Changes to an antibody Fv modelled against a DUF4259 domain-containing protein

The target was a DUF4259 domain-containing protein from Alphaproteobacteria.

Target sequence: MRRSLLMGTWGAGVFENDAASDWLGHLEKLGFLAITTPLGVIGEYADRKKPIPADAEQSFWAMCEVVGMAGGLTDPSQAADYSATIKRDAEKILKIPNLKRRILWALGRLEGETTELEELWDSAGEREIFRSHRERAKDAALKVLKQDE

Starting VH and VL, each numbered sequentially from its first residue: VH: DVQLQESGPSLVKPSQTLSLTCSVTGDSITYGKWSWIRKFPGNRLEYMGYVYYGGFTDYNPSLKSRISITRDTSKNQYYLDLNSVTTEDTATYYCANRSGYYWGQGTLVTVSA VL: DIVLTQSPATLSVTPGNSVSLSCRASQSVGKRLHWYQQKSHESPRLLIKYANILVSGIPSRFSGSGSGTDFTLSINSVETEDFGMYFCQQSRSFPYTFGGGTKLEIK

Co-folded model of the target and the binder:
């Protein structure tokens, strides 16, 4: 049993973990300014050549889902308590400078190697379910965001 | 496997600064939320605040001008500073991860002249 | 601040019987309500998170229910090690807040 991450993760859905829950609280406090926070964490670990922590990755997938919600592609009811914040800031979220490019960069870090989070789901025998949830979040975010410029 | 341990003075005089350290083993404090919570005489619990990755903090408004939570990731420690204490700050102080799975043993801090 | 009101303040029970502890929030917290046990001279122990998710390693006789403002912790067939204080805590809105507690004691 992988206690530290299993205790904080109760399903393969992008909001079924403590990291996503904490980040949604951060989003409630800061609005659209919280969108780039997971990107900053991933960037910090990449700059230091350190493995991306599972909870940073979990926050990133939750952010992708919220971006898709802001674009109207997914139902914000999955983030129920925070749907009003997402609706209020949706236009600002979609206009964040360079957001699509930064998401694509982070995806290169996460998909180009086996991450701590992926190893945990693989050892639970549920890698494919986890991957289906992250692919859906990724695709939604990339569809609703315009290219820079 | 994860352990948190509070350390610091057990007695502080009014108007001084209460300074506590939480030492964490078995997990890194670099990411996640790391909290201070206190329990007053009479079993009332108060969530004081937390430090989140990147140095983001959130403090209970009742303490906002007096509280500071900081960290040293190289030592895997985070800290509470509570300024200008009064006898009403007498409590058992806990460090905990934000999810509440791991708590320190608690340290009783008495504020008296 | 969201106020959490726990009832009863004290609950006396004979081991083997079942009990329910109530927590009511002054405004909706959705499912962001958690239950802790604290025994004398120990730190709090998380039992239930997000209203109804049993924490790994906690006995299955513990369960939680509710959403919004009304929440219940249930202990099916209380055992002698279950006596102590029980607190609810909300994490919907900062500052996070705790209930005043319910003392579970032997009858």

All structures and binding effects described here were computed, not observed in experiments.

The first design changed VH Tyr31 to Phe and VL Lys49 to Asn. The tyrosine had lain against target Val41, Asp55 and Ala56 and hydrogen-bonded to Ser59; the lysine had contacted target Trp10 and the Met7 backbone. The pair was predicted to weaken affinity. VH Phe31 kept only target Asp55, and VL Asn49 merely grazed target Trp10 and Asp18. Losing the hydroxyl and shortening the lysine may both have contributed.

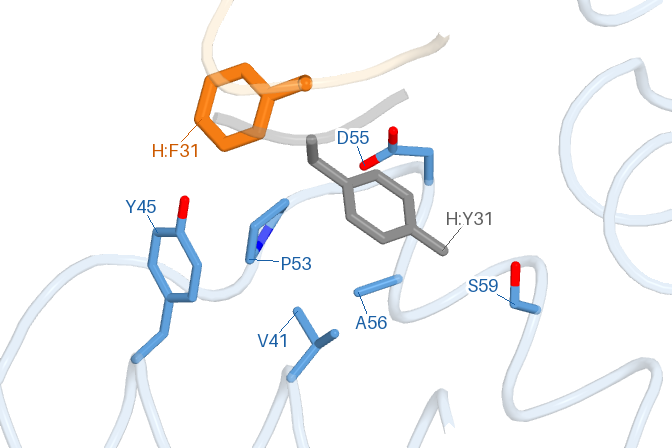
VH Tyr31 to Phe near target Val41, Asp55, Ala56 and Ser59, with the old side chain gray, the new one orange and target residues blue. Each close-up shows one of several predicted models, with close polar atoms joined by dashes; the text goes by what most predictions agree on, which may be fewer bonds.

The next design changed VH Asp58 to Glu, VL Arg32 to Lys and VL Ile53 to Lys. The old residues had respectively contacted target Lys29; Ser21, Asp81 and Tyr82; and Trp10. Our model estimated that the changes boosted binding, and they were carried forward. Both salt bridges persisted, VH Glu58 with target Lys29 and VL Lys32 with target Asp81. VL Lys53 lay against target Trp10, where a positive charge could suit the aromatic ring, but no single change could be credited.

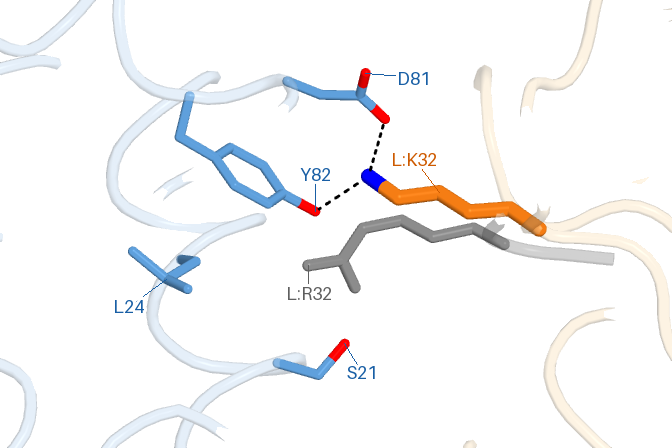
VL Arg32 to Lys beside target Ser21, Asp81 and Tyr82.

VH Tyr52 to Gln, VH Tyr53 to Trp and VL Lys49 to Arg followed. In the running best, VH Tyr52 rested on target His26, and VL Lys49 paired with target Asp18. VH Tyr53 covered target Thr37, Gly40 and Val41, hydrogen-bonding to Glu44 and the Gly40 backbone. Given these changes, the variant was expected to fall far short of the running best. The antibody shifted, VH Gln52 lost contact, VH Trp53 lacked the tyrosine's hydrogen bonds, and VL Arg49 turned to target Met7 and Trp10. The substitutions probably disturbed the fit of CDR-H2.

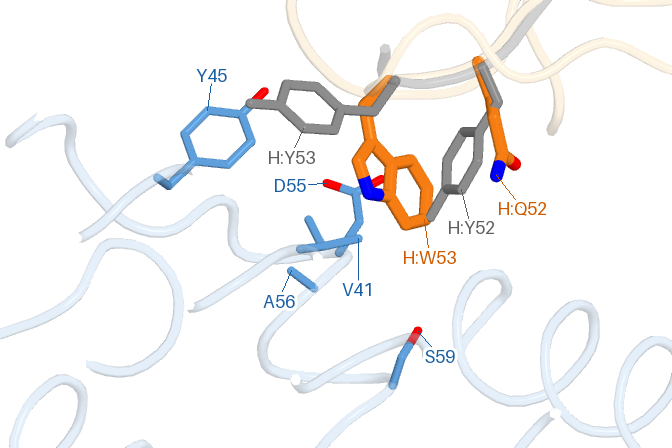
VH Tyr53 to Trp and VH Tyr52 to Gln near target Val41 and Asp55, with the old binder laid onto the new pose.

Another design changed VH Asp27 to Asn, VH Tyr102 to His and VL Ser56 to Thr. Both VH residues had contacted target Ser4, while the serine had brushed target Met7. In essence, the changes moved predicted binding nowhere, and the running best was kept. The contacts with target Ser4 disappeared, and VH His102 only skimmed target Met7, suggesting that this edge contributed little.

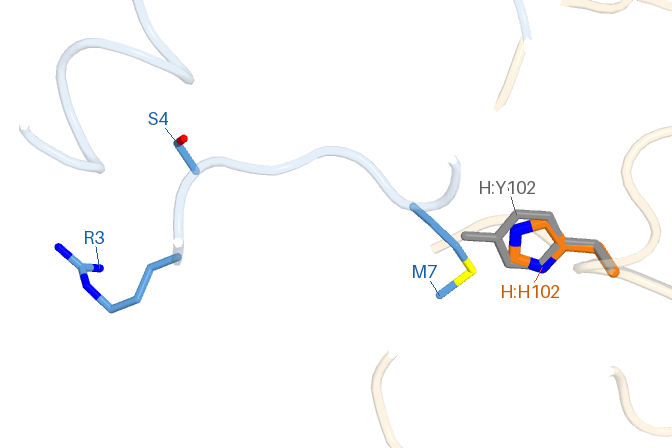
VH Tyr102 to His beside target Arg3, Ser4 and Met7.

VH Tyr31 to Phe was then combined with VH Tyr52 to Phe and VL Lys32 to Arg. The old residues had respectively hydrogen-bonded to target Ser59, rested on His26 and paired with Asp81. Compared with the running best, the combination was predicted to reduce affinity greatly. The bonds to target Ser59 and Asp81 were lost. VH Phe52 still met target His26, but neighbouring VH Tyr53 lost its hydrogen bonds, so the cost may have spread along the loop.

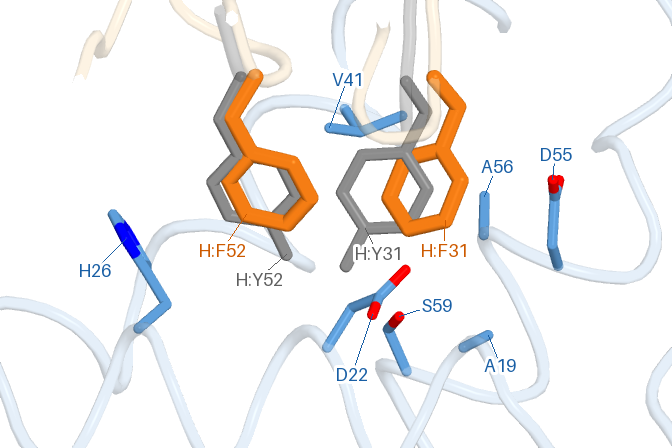
VH Tyr31 to Phe and VH Tyr52 to Phe near target Asp22, His26, Val41 and Ser59.

The next changes were VH Tyr52 to Ile and VH Phe56 to Leu. Both rings had contacted target His26, and the phenylalanine had also reached Leu30. The pair appeared highly detrimental to predicted binding. No reliable binding position emerged, perhaps because branched aliphatic side chains could not reproduce the flat aromatic surfaces around the histidine.

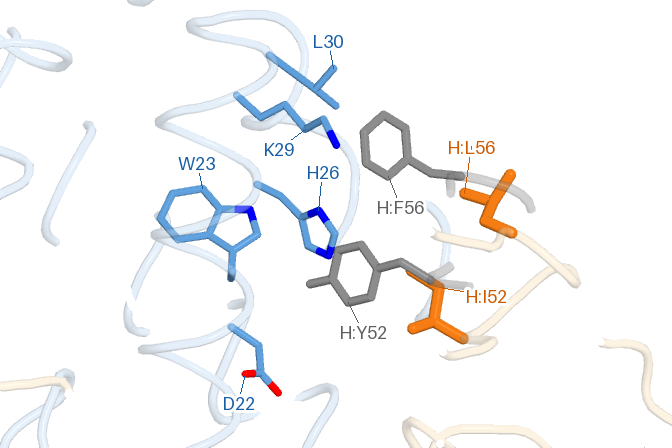
VH Phe56 to Leu and VH Tyr52 to Ile near target Trp23, His26 and Leu30.

A further design changed VH Gly26 to Asp, VH Ser99 to Gln and VH Tyr102 to Gln. The glycine had made no lasting contact; the serine had touched target Asp18 and the tyrosine target Ser4. These changes weakened predicted affinity. VH Asp26 and VH Gln99 held no contact, and VH Gln102 only brushed target Met7. Since the Ser4 contact had earlier seemed dispensable, lengthening the serine or replacing the flexible glycine was a plausible cause.

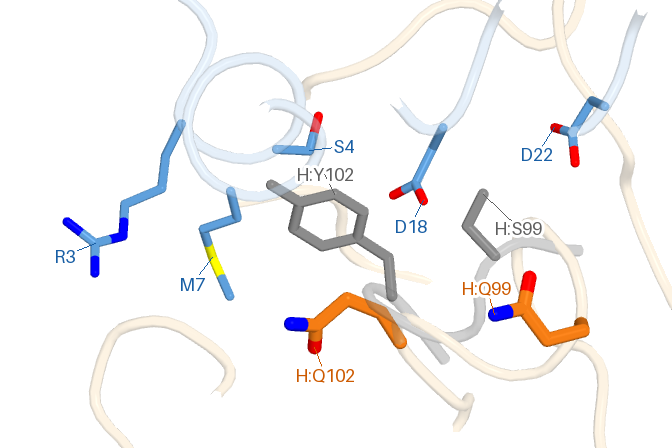
VH Tyr102 to Gln and VH Ser99 to Gln near target Ser4, Met7 and Asp18.

VH Tyr52 to Arg was tried with VL Ser56 to Gly, replacing residues that had rested on target His26 and grazed Met7, respectively. Our model estimated that the pair sharply diminished binding. The antibody could not be placed with confidence. Because VL Ser56 was peripheral, exchanging the VH ring for a flexible, charged chain was the likelier cause.

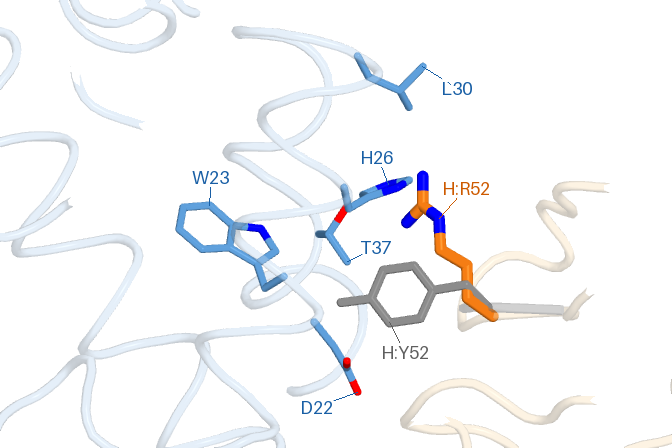
VH Tyr52 to Arg near target Asp22, Trp23 and His26, with the variant laid onto the earlier design's pose.

The following design changed VH Tyr53 to His and VL Ser56 to Thr. The tyrosine had spanned target Thr37, Gly40, Val41 and Glu44, and the serine had lightly touched target Met7. With these changes, the variant was expected to fall well short of the running best. VH His53 retained only target Val41, and VL Thr56 made no contact. The threonine had already appeared in a neutral design, implicating the histidine, which was probably too short to replace the tyrosine's hydrogen bonds.

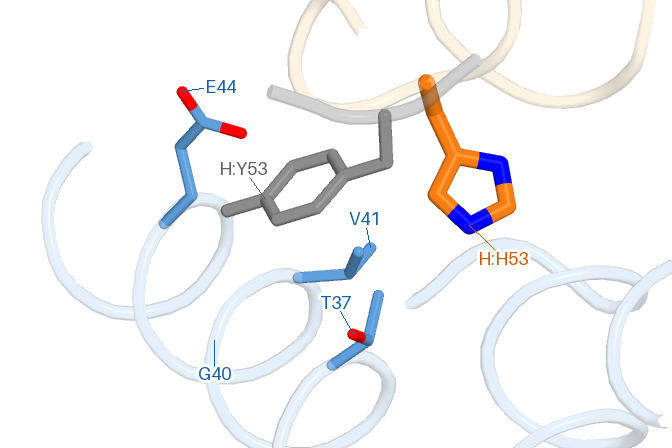
VH Tyr53 to His beside target Thr37, Gly40, Val41 and Glu44.

VH Tyr31 to Phe and VL Lys32 to Arg were next tested as a pair. Their predecessors had bonded to target Ser59 and Asp81, respectively. Overall, the pair pushed predicted binding downward. VH Phe31 kept target Val41, Asp55 and Ala56, and VL Arg32 hydrogen-bonded to target Ser21 and Tyr82, but both earlier bonds were lost. The decline was smaller than when VH Tyr52 to Phe was included, suggesting that this tyrosine's hydroxyl also mattered.

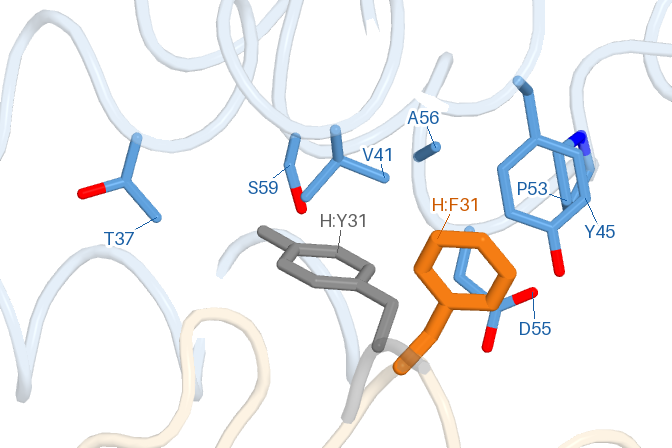
VH Tyr31 to Phe near target Val41, Asp55, Ala56 and Ser59.

Another design combined VH Gly55 to Arg, VH Arg98 to Tyr and VL Lys32 to Arg. The glycine had no stable contact, whereas the arginine and lysine had formed salt bridges with target Asp22 and Asp81, respectively. Relative to the running best, the set was predicted to reduce affinity severely. The model found no dependable arrangement of the complex, possibly because a positive charge facing target Asp22 had been removed.

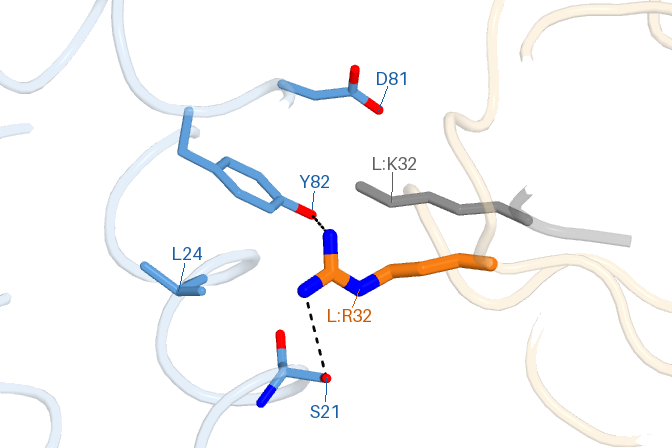
VL Lys32 to Arg near target Ser21, Leu24, Asp81 and Tyr82.

VH Arg98 to Tyr and VL Lys32 to Arg were then made with VH Gly55 intact, again replacing the partners of target Asp22 and Asp81. In the model, this appeared strongly detrimental to binding. Placement was again uncertain, so the failure did not require the glycine change. Other designs with VL Arg32 had docked, which pointed to the loss of VH Arg98 and its salt bridge.

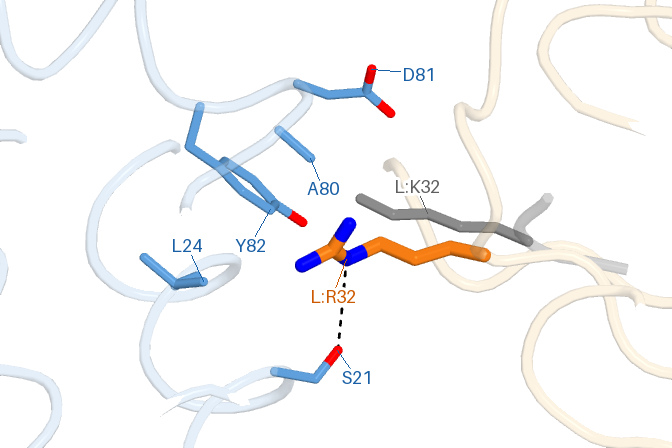
VL Lys32 to Arg beside target Ser21, Ala80, Asp81 and Tyr82.

The next design changed VH Asp27 to Gln, VH Tyr52 to Ser and VL Tyr50 to Ile. The VH residues had contacted target Ser4 and His26, respectively; VL Tyr50 had lain against target Trp10 and hydrogen-bonded to Asp18 and Ser21. The changes were predicted to weaken affinity greatly. The antibody moved, neither new VH residue held a contact, and VL Ile50 kept only target Trp10. Removing VH Tyr52 was a likely contributor, as in earlier designs.

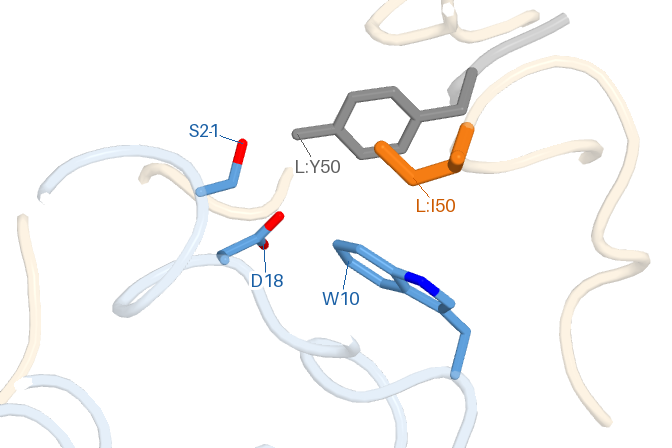
VL Tyr50 to Ile beside target Trp10, Asp18 and Ser21.

VH Ser28 to Glu was paired with VL Tyr50 to Met. The serine had hydrogen-bonded to target Tyr45, and the tyrosine had engaged target Trp10, Asp18 and Ser21. Our model estimated that the pair boosted binding, and it became the running best. VH Glu28 kept the hydrogen bond, lay against target Tyr45 and added a salt bridge with Arg48. VL Met50 retained only target Trp10, while VH Arg98 gained a salt bridge with target Asp18. The added charge pairs may have outweighed the lost hydrogen bonds, although neither change was tested alone.

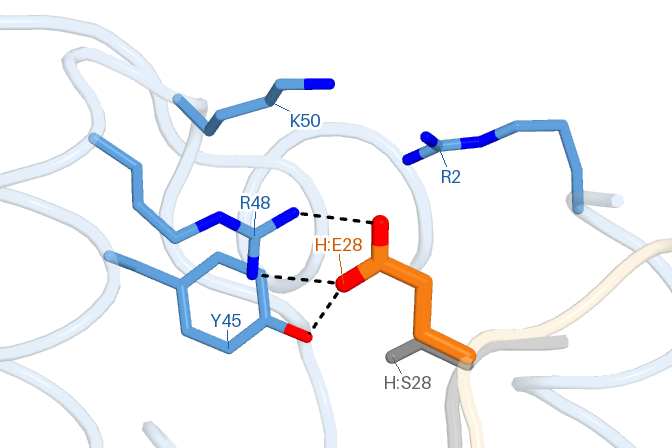
VH Ser28 to Glu near target Tyr45, Arg48 and Lys50.

A subsequent design changed VH Tyr53 to Arg and VH Ser99 to Asn. The tyrosine had hydrogen-bonded to target Gly40 and Glu44, and the serine had touched target Asp18. Given this pair, the variant was expected to bind far less well than the running best. VH Asn99 kept its contact, but VH Arg53 touched target Val41 and bonded to Ser59 instead, and VH Glu28 lost its salt bridge. The arginine apparently could not fill the tyrosine's site.

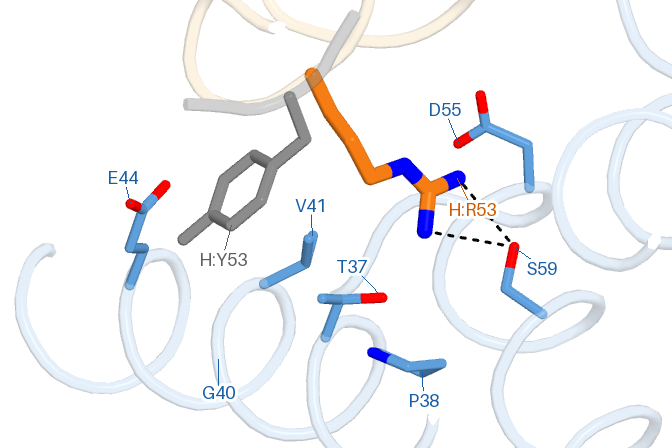
VH Tyr53 to Arg near target Val41, Glu44 and Ser59.

VH Gly26 to Phe was combined with VH Tyr53 to His. The glycine had no persistent partner, while the tyrosine had engaged target Thr37, Gly40, Val41 and Glu44. Together, the changes pushed predicted binding steeply downward. VH Phe26 only skimmed target Arg2, and VH His53 kept target Thr37 and Val41 without either hydrogen bond. Salt bridges gained elsewhere apparently did not compensate.

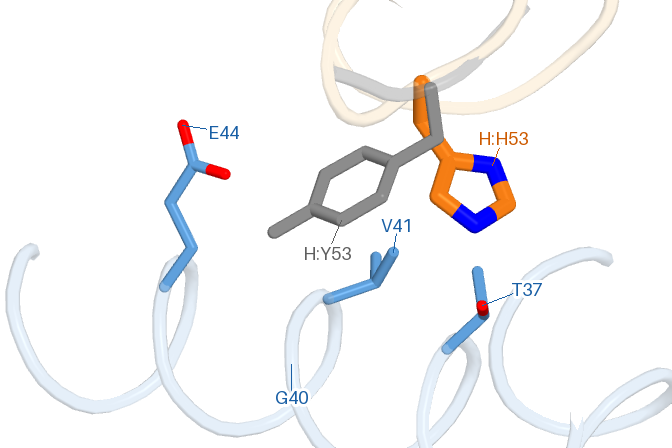
VH Tyr53 to His near target Thr37, Gly40, Val41 and Glu44.

The best design overall carried VH Ser28 to Glu, VH Asp58 to Glu, VL Arg32 to Lys, VL Tyr50 to Met and VL Ile53 to Lys. It had a confidently modelled interface and was predicted to bind far better than the starting design.

Final VH and VL: VH: DVQLQESGPSLVKPSQTLSLTCSVTGDEITYGKWSWIRKFPGNRLEYMGYVYYGGFTEYNPSLKSRISITRDTSKNQYYLDLNSVTTEDTATYYCANRSGYYWGQGTLVTVSA VL: DIVLTQSPATLSVTPGNSVSLSCRASQSVGKKLHWYQQKSHESPRLLIKMANKLVSGIPSRFSGSGSGTDFTLSINSVETEDFGMYFCQQSRSFPYTFGGGTKLEIK

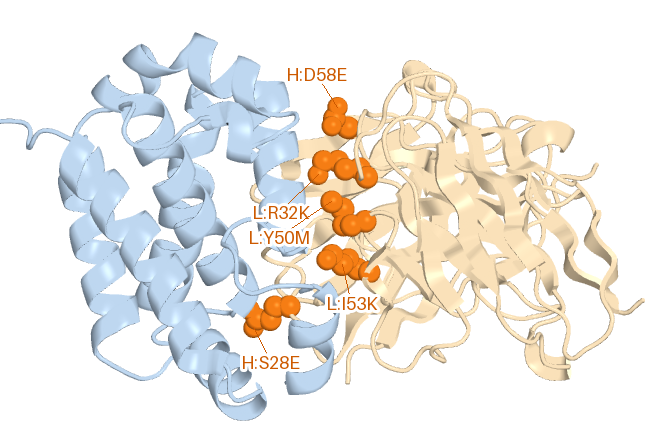
The whole final complex, with the target pale blue, the binder pale orange and side chains that differ from the start as orange spheres.

The predictions favored aromatic side chains against the target's helices: VH Tyr31 at target Val41 and Ser59, VH Tyr52 and VH Phe56 at target His26, and VH Tyr53 at target Gly40 and Glu44. They also favored complementary charges, with VH Arg98 facing target Asp18 and Asp22, VH Glu28 facing target Arg48, and VH Glu58 facing target Lys29. On VL, the preferred combination placed Lys32 by target Tyr82, Lys49 by target Asp18, and Met50 and Lys53 against target Trp10, whereas contacts with target Ser4 seemed optional. Although most changes were tested in groups, the predictions argued against replacing any of those three VH tyrosines, even with another aromatic residue, or removing the charge of VH Arg98.